The target was a glycosyl transferase family 2 protein from Micrococcaceae.

Target sequence: MPPLSVVIPCKDDGPFLERCLQALHSQTMAPLEIIVVDNNSTDNTAEIAQTYGARVLHEHVPGIAAAASAGYDAARGDVIARCDADSIPPSDWLERINLRFEQEPDLALLSGPGVFYGTGRIRSRLAGIAYIQAYFVLMAGAMGHWPPFGSNCAFRRQDWEQARTRVNRLDTGVHDDVDLGFALDPTRRTAYDPSLKVGISARALAGGADARLRFKRAFHTLGIHWRQLPPWERWKVTLQARRERRRRPSSKR

Starting minibinder sequence: DDDDEEEEKKMVKEIFKLMRKIMKAGEKPDPRDAKRLAELDRKLLGGDGPEEFLKQFDDVLKQ

Predicted starting complex, target first:
Amino acid sequence: MPPLSVVIPCKDDGPFLERCLQALHSQTMAPLEIIVVDNNSTDNTAEIAQTYGARVLHEHVPGIAAAASAGYDAARGDVIARCDADSIPPSDWLERINLRFEQEPDLALLSGPGVFYGTGRIRSRLAGIAYIQAYFVLMAGAMGHWPPFGSNCAFRRQDWEQARTRVNRLDTGVHDDVDLGFALDPTRRTAYDPSLKVGISARALAGGADARLRFKRAFHTLGIHWRQLPPWERWKVTLQARRERRRRPSSKR
Amino acid sequence: DDDDEEEEKKMVKEIFKLMRKIMKAGEKPDPRDAKRLAELDRKLLGGDGPEEFLKQFDDVLKQ
């Protein structure tokens, strides 16, 4: 059973982080460690993380990309499980992740959806589902494999080690999940599990300015990676790798 | 083998056409375009299909 490191980048989210850490302490399978990366918080974020026995890292370079990468660099487990400070993982989250990576040695990345909490309006719930599904569908099309989702994904530490020099951790204009997805070795297998659901805060649905910023970051990130490897050339690589995995002797009998 | 590659190339071309159409539509994309894109992603990448994505909408609407 591969040991798991949980990585949570955090800035000024103490109350959300507390609920996330409570959910992580009630897991059916304990992680090797929980790493909280404090990205210059001015509230009680670091104190809450320490109270819950998390390994606290301080990242002074501003932005979630720098904080997330610092956490991944520090992880000691064979698998890195990533969520956000406002994530509420189900009680079997880590057990299910661990089982998938144990059973599937060729798996590099596993992602699952978010389910918004904190809104009872049907319209907001439908909008949230549409938003998450659009992310997965559009980004899979853009990169030729299933993307990471910062509220709910996991990947092997060895795959991070190969990707770590290709991410743009100092660029505050990138979308860090999309950036990681492009940085991962495109020949490696990725999976999306729609049944592996994590609760996420409905605050992500608020405000047009936040949506415009996420959109802007996504376009910026696509521009960086598509200049290095154009979209069709990337799809050729991922499809060739998929065909080679189908031709392995163990699949033929 | 060459036939498989040519079929995959056609599907990837359709993926990029749908992505441009969805992004051009802004806040009001045609859900049929998103459904077709999800189907193409599943065919090329594997995993659970677009039916599972749509089930989440149905579950909310039945409440």

All structures and effects on binding described here were predicted by computer, not measured.

## Trial 1: I22Q

The mutation I22Q, in the binder's first helix, ranked lower than the starting design. I22 had rested against target L138, whereas glutamine only grazed it, and binder L37 lost its contact with the same leucine. A polar amide probably suited this nonpolar patch poorly.

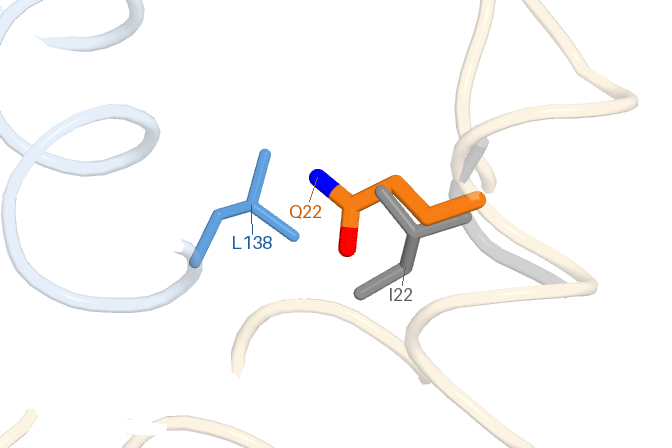
I22Q beside target L138, with the old side chain gray, the new one orange and target residues blue. These views use one predicted model apiece and draw its polar contacts as dashes; the text follows the consensus of the predictions, so the two can differ.

## Trial 2: E52I

With E52I in the third helix, the design ranked higher, and the mutation was carried forward. Glutamate had contacted target P194; isoleucine lay against target Q133 instead. Binder P50 gained target Y192, while binder F57 and L61 left target L126. The benefit may have come from resettling the helix as a whole.

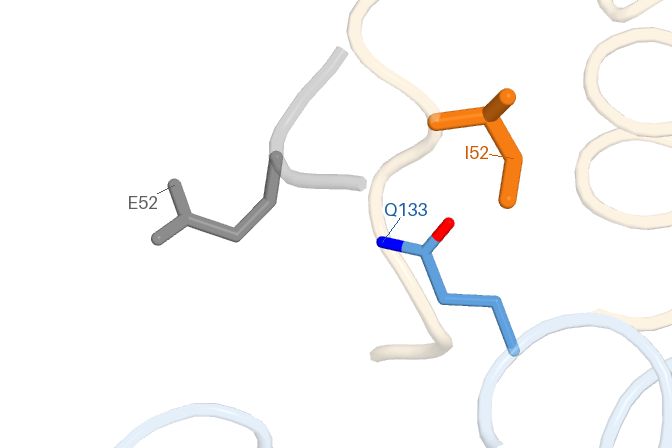
E52I near target Q133, with the old binder laid onto the new pose.

## Trial 3: K43A

K43A, in the second helix, ranked level with the best design so far and was not kept. Lysine and alanine alike only brushed target R242, suggesting that this side chain contributed little.

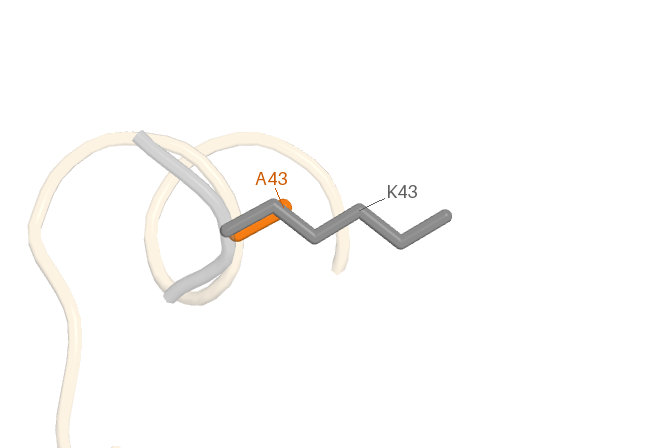
K43A, with no target residue close enough to be drawn.

## Trial 4: D48M

In the loop between the second and third helices, D48M ranked far lower. Methionine traded the aspartate's contact with target P194 for one with Y192. Farther away, binder I22 and M23 lost target L138, so changing the loop may have disturbed the seating of the first helix.

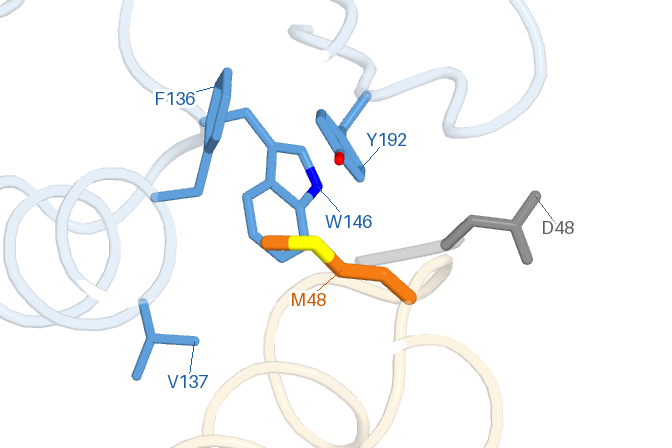
D48M with target F136, V137, W146 and Y192, the old binder laid onto the new pose.

## Trial 5: G49Y

The neighboring loop mutation G49Y ranked far below the best design so far. Glycine had skimmed target W146, Y192 and P194, but with tyrosine the binder could not be placed reliably. The loop may have needed glycine's small size or backbone freedom.

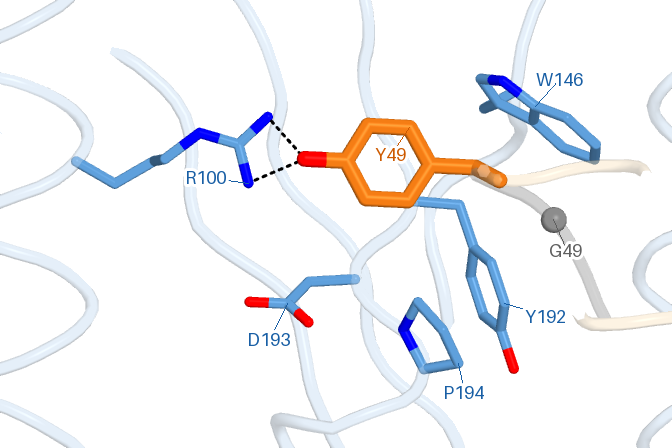
G49Y among target R100, W146, Y192, D193 and P194.

## Trial 6: L45W

At the end of the second helix, L45W produced a design that ranked much lower. Leucine had nestled among target G144, H145, W146 and W235, its backbone hydrogen-bonded to target R242. The variant's placement was uncertain, although the large indole plausibly fitted this niche poorly.

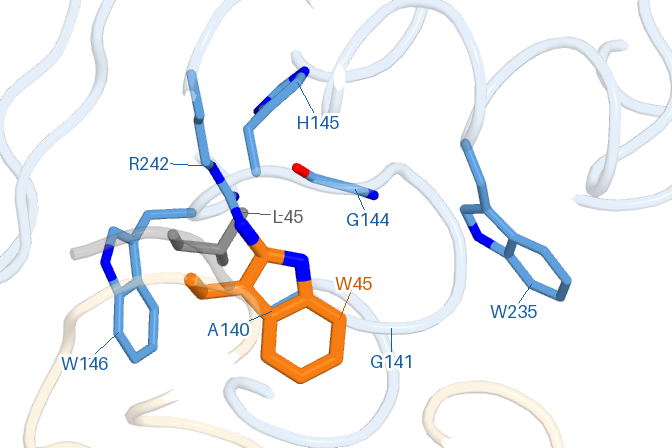
L45W with target G144, H145, W146, W235 and R242.

## Trial 7: K9E

Reversing a first-helix charge with K9E left the ranking essentially unchanged, and lysine was retained. K9 had leaned on target W232, whereas glutamate found no lasting partner. Binder F16 picked up a contact with that tryptophan, perhaps offsetting the loss.

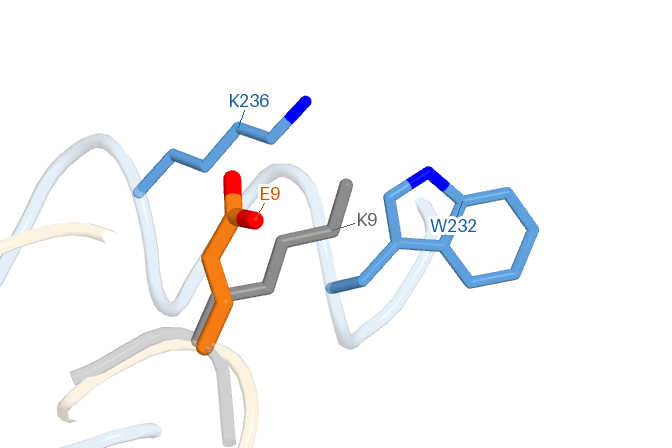
K9E near target W232 and K236.

## Trial 8: F16T

F16T, in the first helix, ranked lower. The phenyl ring had fitted against target W226, P231 and W235, while threonine scarcely reached P231. Binder M19 gained target W226, but this apparently could not replace a broad nonpolar ring among the tryptophans.

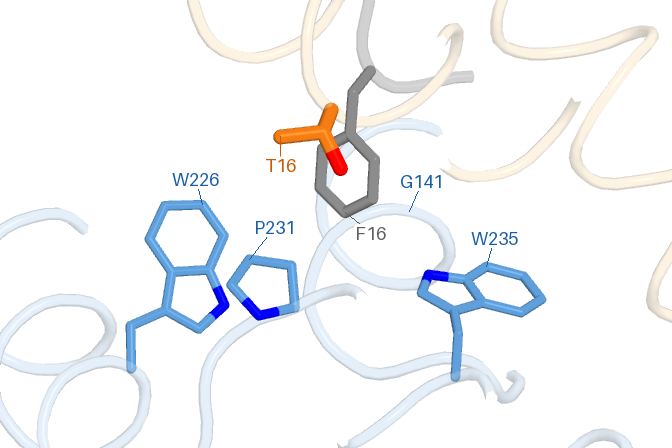
F16T with target G141, W226, P231 and W235.

## Trial 9: L45Y

The second-helix variant L45Y ranked far lower. Leucine's fit between target residues 144–146 and W235 gave way to a complex with no dependable geometry. Like tryptophan, tyrosine was probably too bulky and rigid to stand in for a branched aliphatic chain.

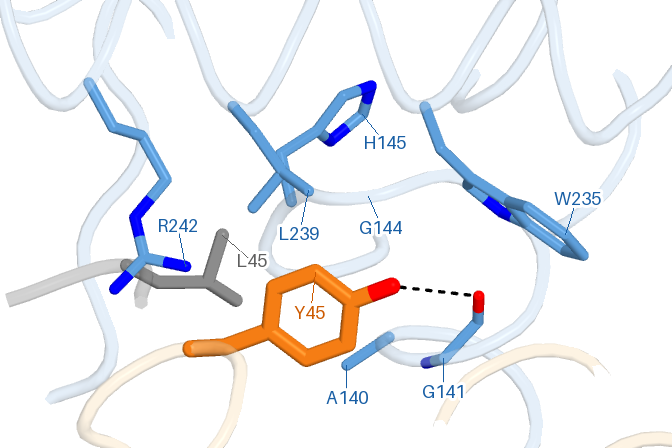
L45Y beside target G144, H145, W235, L239 and R242.

## Trial 10: F53M

F53M, in the third helix, ranked higher and joined E52I in the best design so far. Phenylalanine had held no steady target contact in the preceding design, and methionine made only glancing contact with target Q133. Binder M23 also lost target F215. These contacts did not explain the gain.

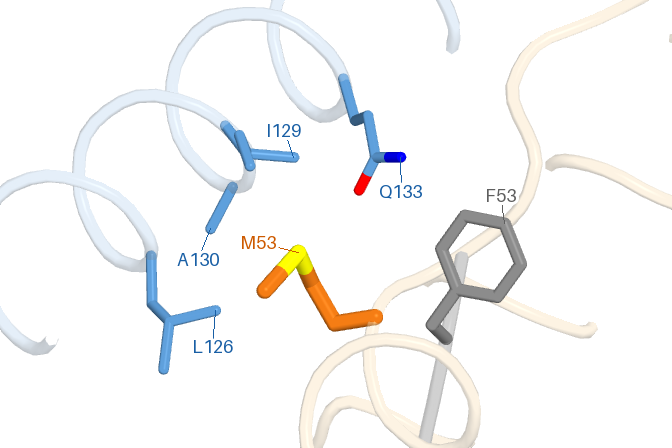
F53M near target L126, I129, A130 and Q133.

## Trial 11: E8L

When E8L was introduced into the first helix, the design ranked far lower. Glutamate had lain along target L239 and formed a salt bridge with target R243. Leucine could offer nonpolar surface but no charge, which may explain why the binder lacked a well-defined position.

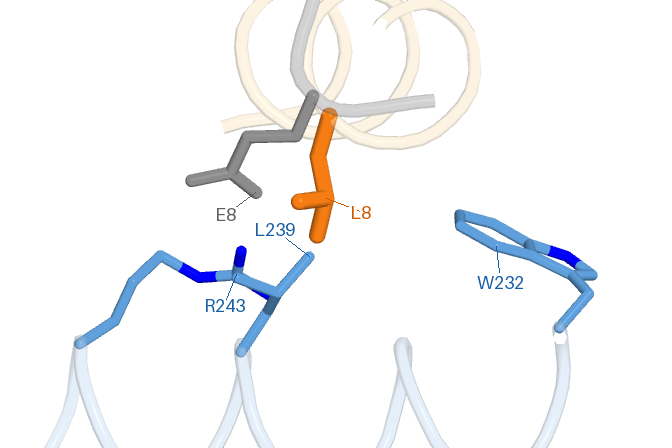
E8L with target W232, L239 and R243, the variant laid onto the earlier design's pose.

## Trial 12: L37W

L37W, in the second helix, ranked far beneath the best design so far. Leucine had met target V137 and L138 in a match of aliphatic side chains. No trustworthy arrangement emerged with tryptophan, possibly because its ring crowded the opposing helix.

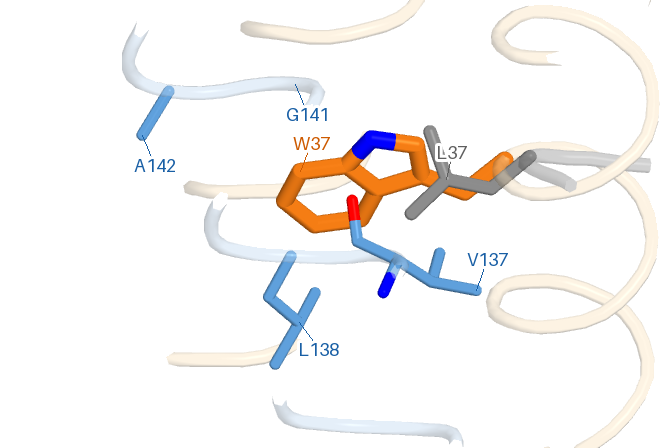
L37W opposite target V137, L138, G141 and A142.

## Trial 13: E8K

The first-helix charge reversal E8K ranked much lower. It put a positive group where glutamate had paired with target R243, and the binder's placement became unreliable. Repulsion was possible, but neutral leucine had also fared badly, making the lost salt bridge the likelier common cause.

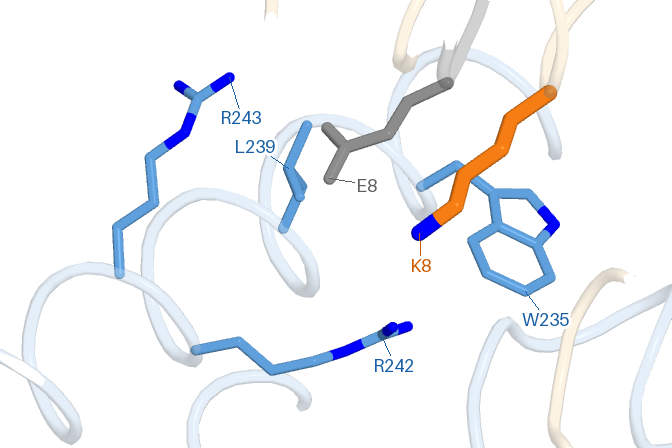
E8K near target W235, L239, R242 and R243.

## Trial 14: R42F

With R42F in the second helix, the design ranked higher and became the best design so far. Arginine had only grazed target W146, whereas phenylalanine settled against both W146 and Y192. Binder E5 also regained a salt bridge with target R243, while binder P50 lost target V137 and W146. The new aromatic packing probably helped outweigh those losses.

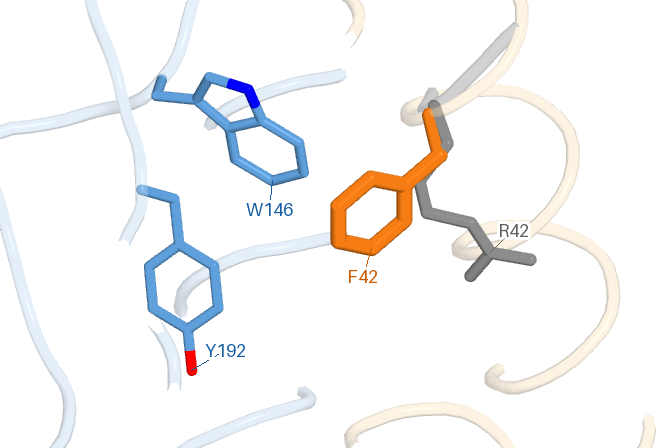
R42F beside target W146 and Y192.

## Trial 15: D41W

One residue earlier in that helix, D41W ranked far lower. The short aspartate had sat against target W146; with tryptophan, the complex could not be modelled with confidence. There may have been too little room for a large ring at this position.

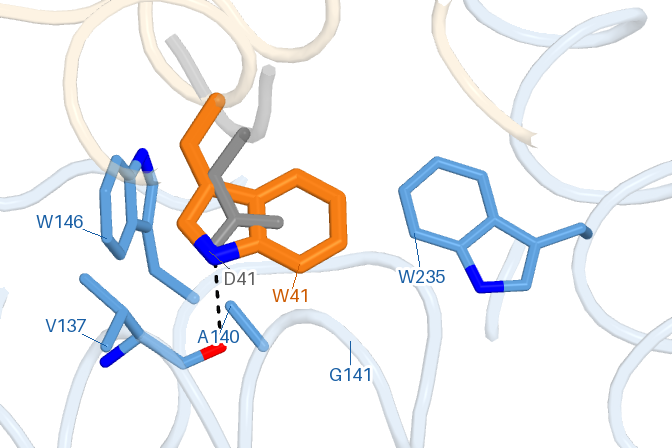
D41W with target V137, A140, G141, W146 and W235.

## Trial 16: D48Y

The loop mutation D48Y ranked lower. In the best design so far, aspartate formed a salt bridge with target R100, despite lying near the like-charged target D193. Tyrosine contacted D193 but gave up the bridge. Together with D48M, this suggested that a small, charged residue suited the loop better than a larger, neutral one.

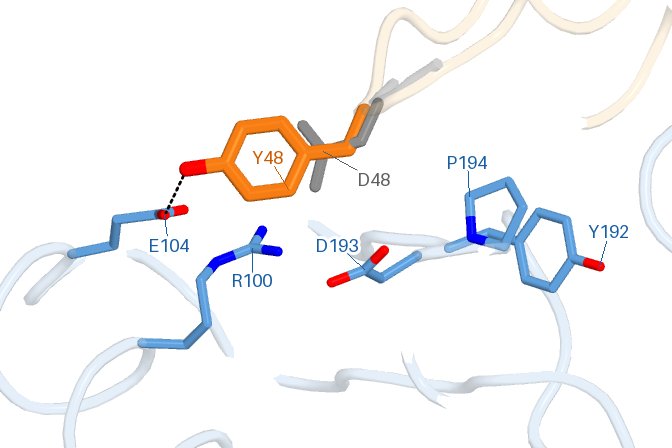
D48Y among target R100, E104, Y192, D193 and P194.

## Trial 17: L45S

Shortening the last side chain of the second helix with L45S gave a design that ranked far lower. Serine kept target W146 but lost G144, H145 and W235, along with the backbone hydrogen bond to target R242. It seemed too small and polar to fill the niche.

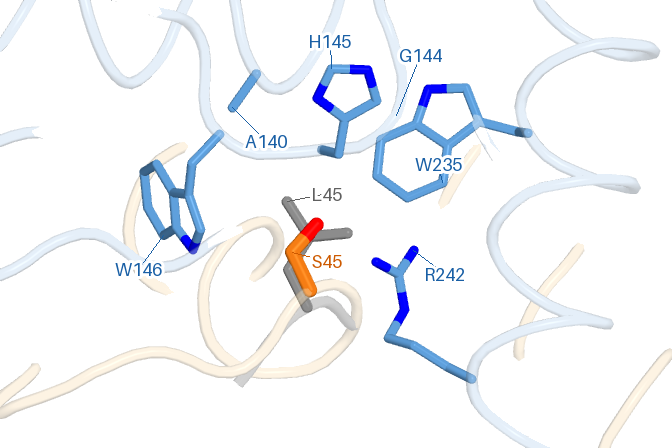
L45S with target G144, H145, W146, W235 and R242.

## Trial 18: L45W

L45W, now tried alongside F53M and R42F, again ranked far lower. This time tryptophan hydrogen-bonded to the backbone of target A140 and lay against target A140, G144, H145 and L239. However, leucine's contacts with target W146, W235 and R242 were gone, and binder I15 and L44 also lost W235. The larger ring apparently made its contacts at the expense of the surrounding fit.

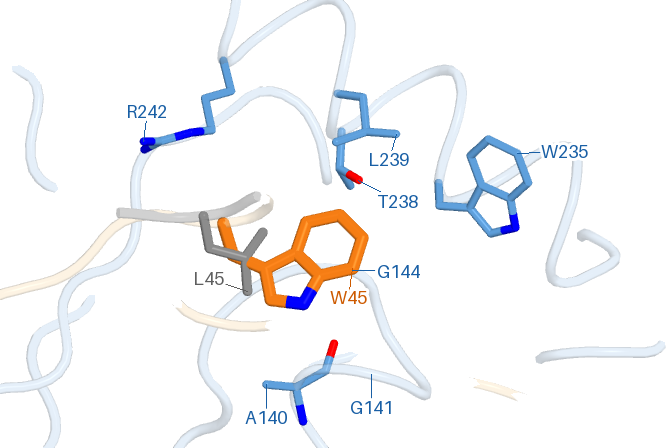
L45W among target A140, G144, W235, L239 and R242.

## The resulting design

The best design overall carried E52I, F53M and R42F. It ranked far higher than the start, and its interface was predicted with confidence.

Final sequence: DDDDEEEEKKMVKEIFKLMRKIMKAGEKPDPRDAKRLAELDFKLLGGDGPEIMLKQFDDVLKQ

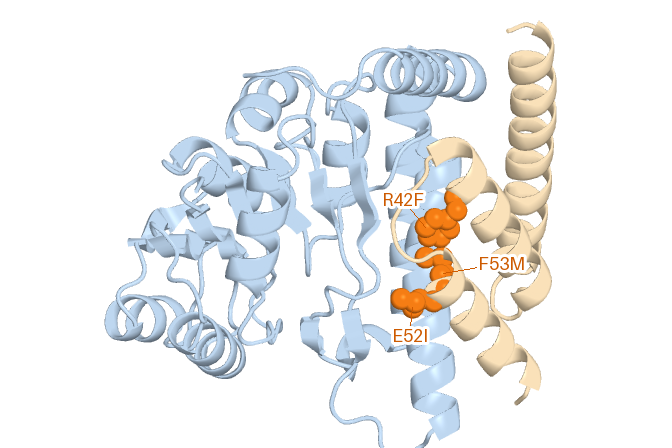
The final complex, with the target pale blue, the binder pale orange and the side chains changed by R42F, E52I and F53M as orange spheres.

The predictions favored closely sized nonpolar side chains against the target surface around L138, W146 and W235. Binder position 45 did best with leucine, since both larger aromatics and serine ranked far lower. Aliphatic I22 and L37 suited the patch at target L138, while phenylalanine suited position 16, against target P231 and W235, and position 42, against target W146 and Y192. Isoleucine at 52 and methionine at 53 were preferred for less clear reasons; in the final complex, I52 met target P194, and M53 met target Q133, V137 and Y192.

Around this nonpolar center, the predictions favored acidic residues facing target arginines: binder E8 opposite R243 and binder D48 opposite R100. Binder positions 9 and 43 tolerated the substitutions tried. The changes to avoid were removing either of those acids, putting the polar residues tried at 16 or 22, and placing bulky rings at 37, 41, 45 or 49.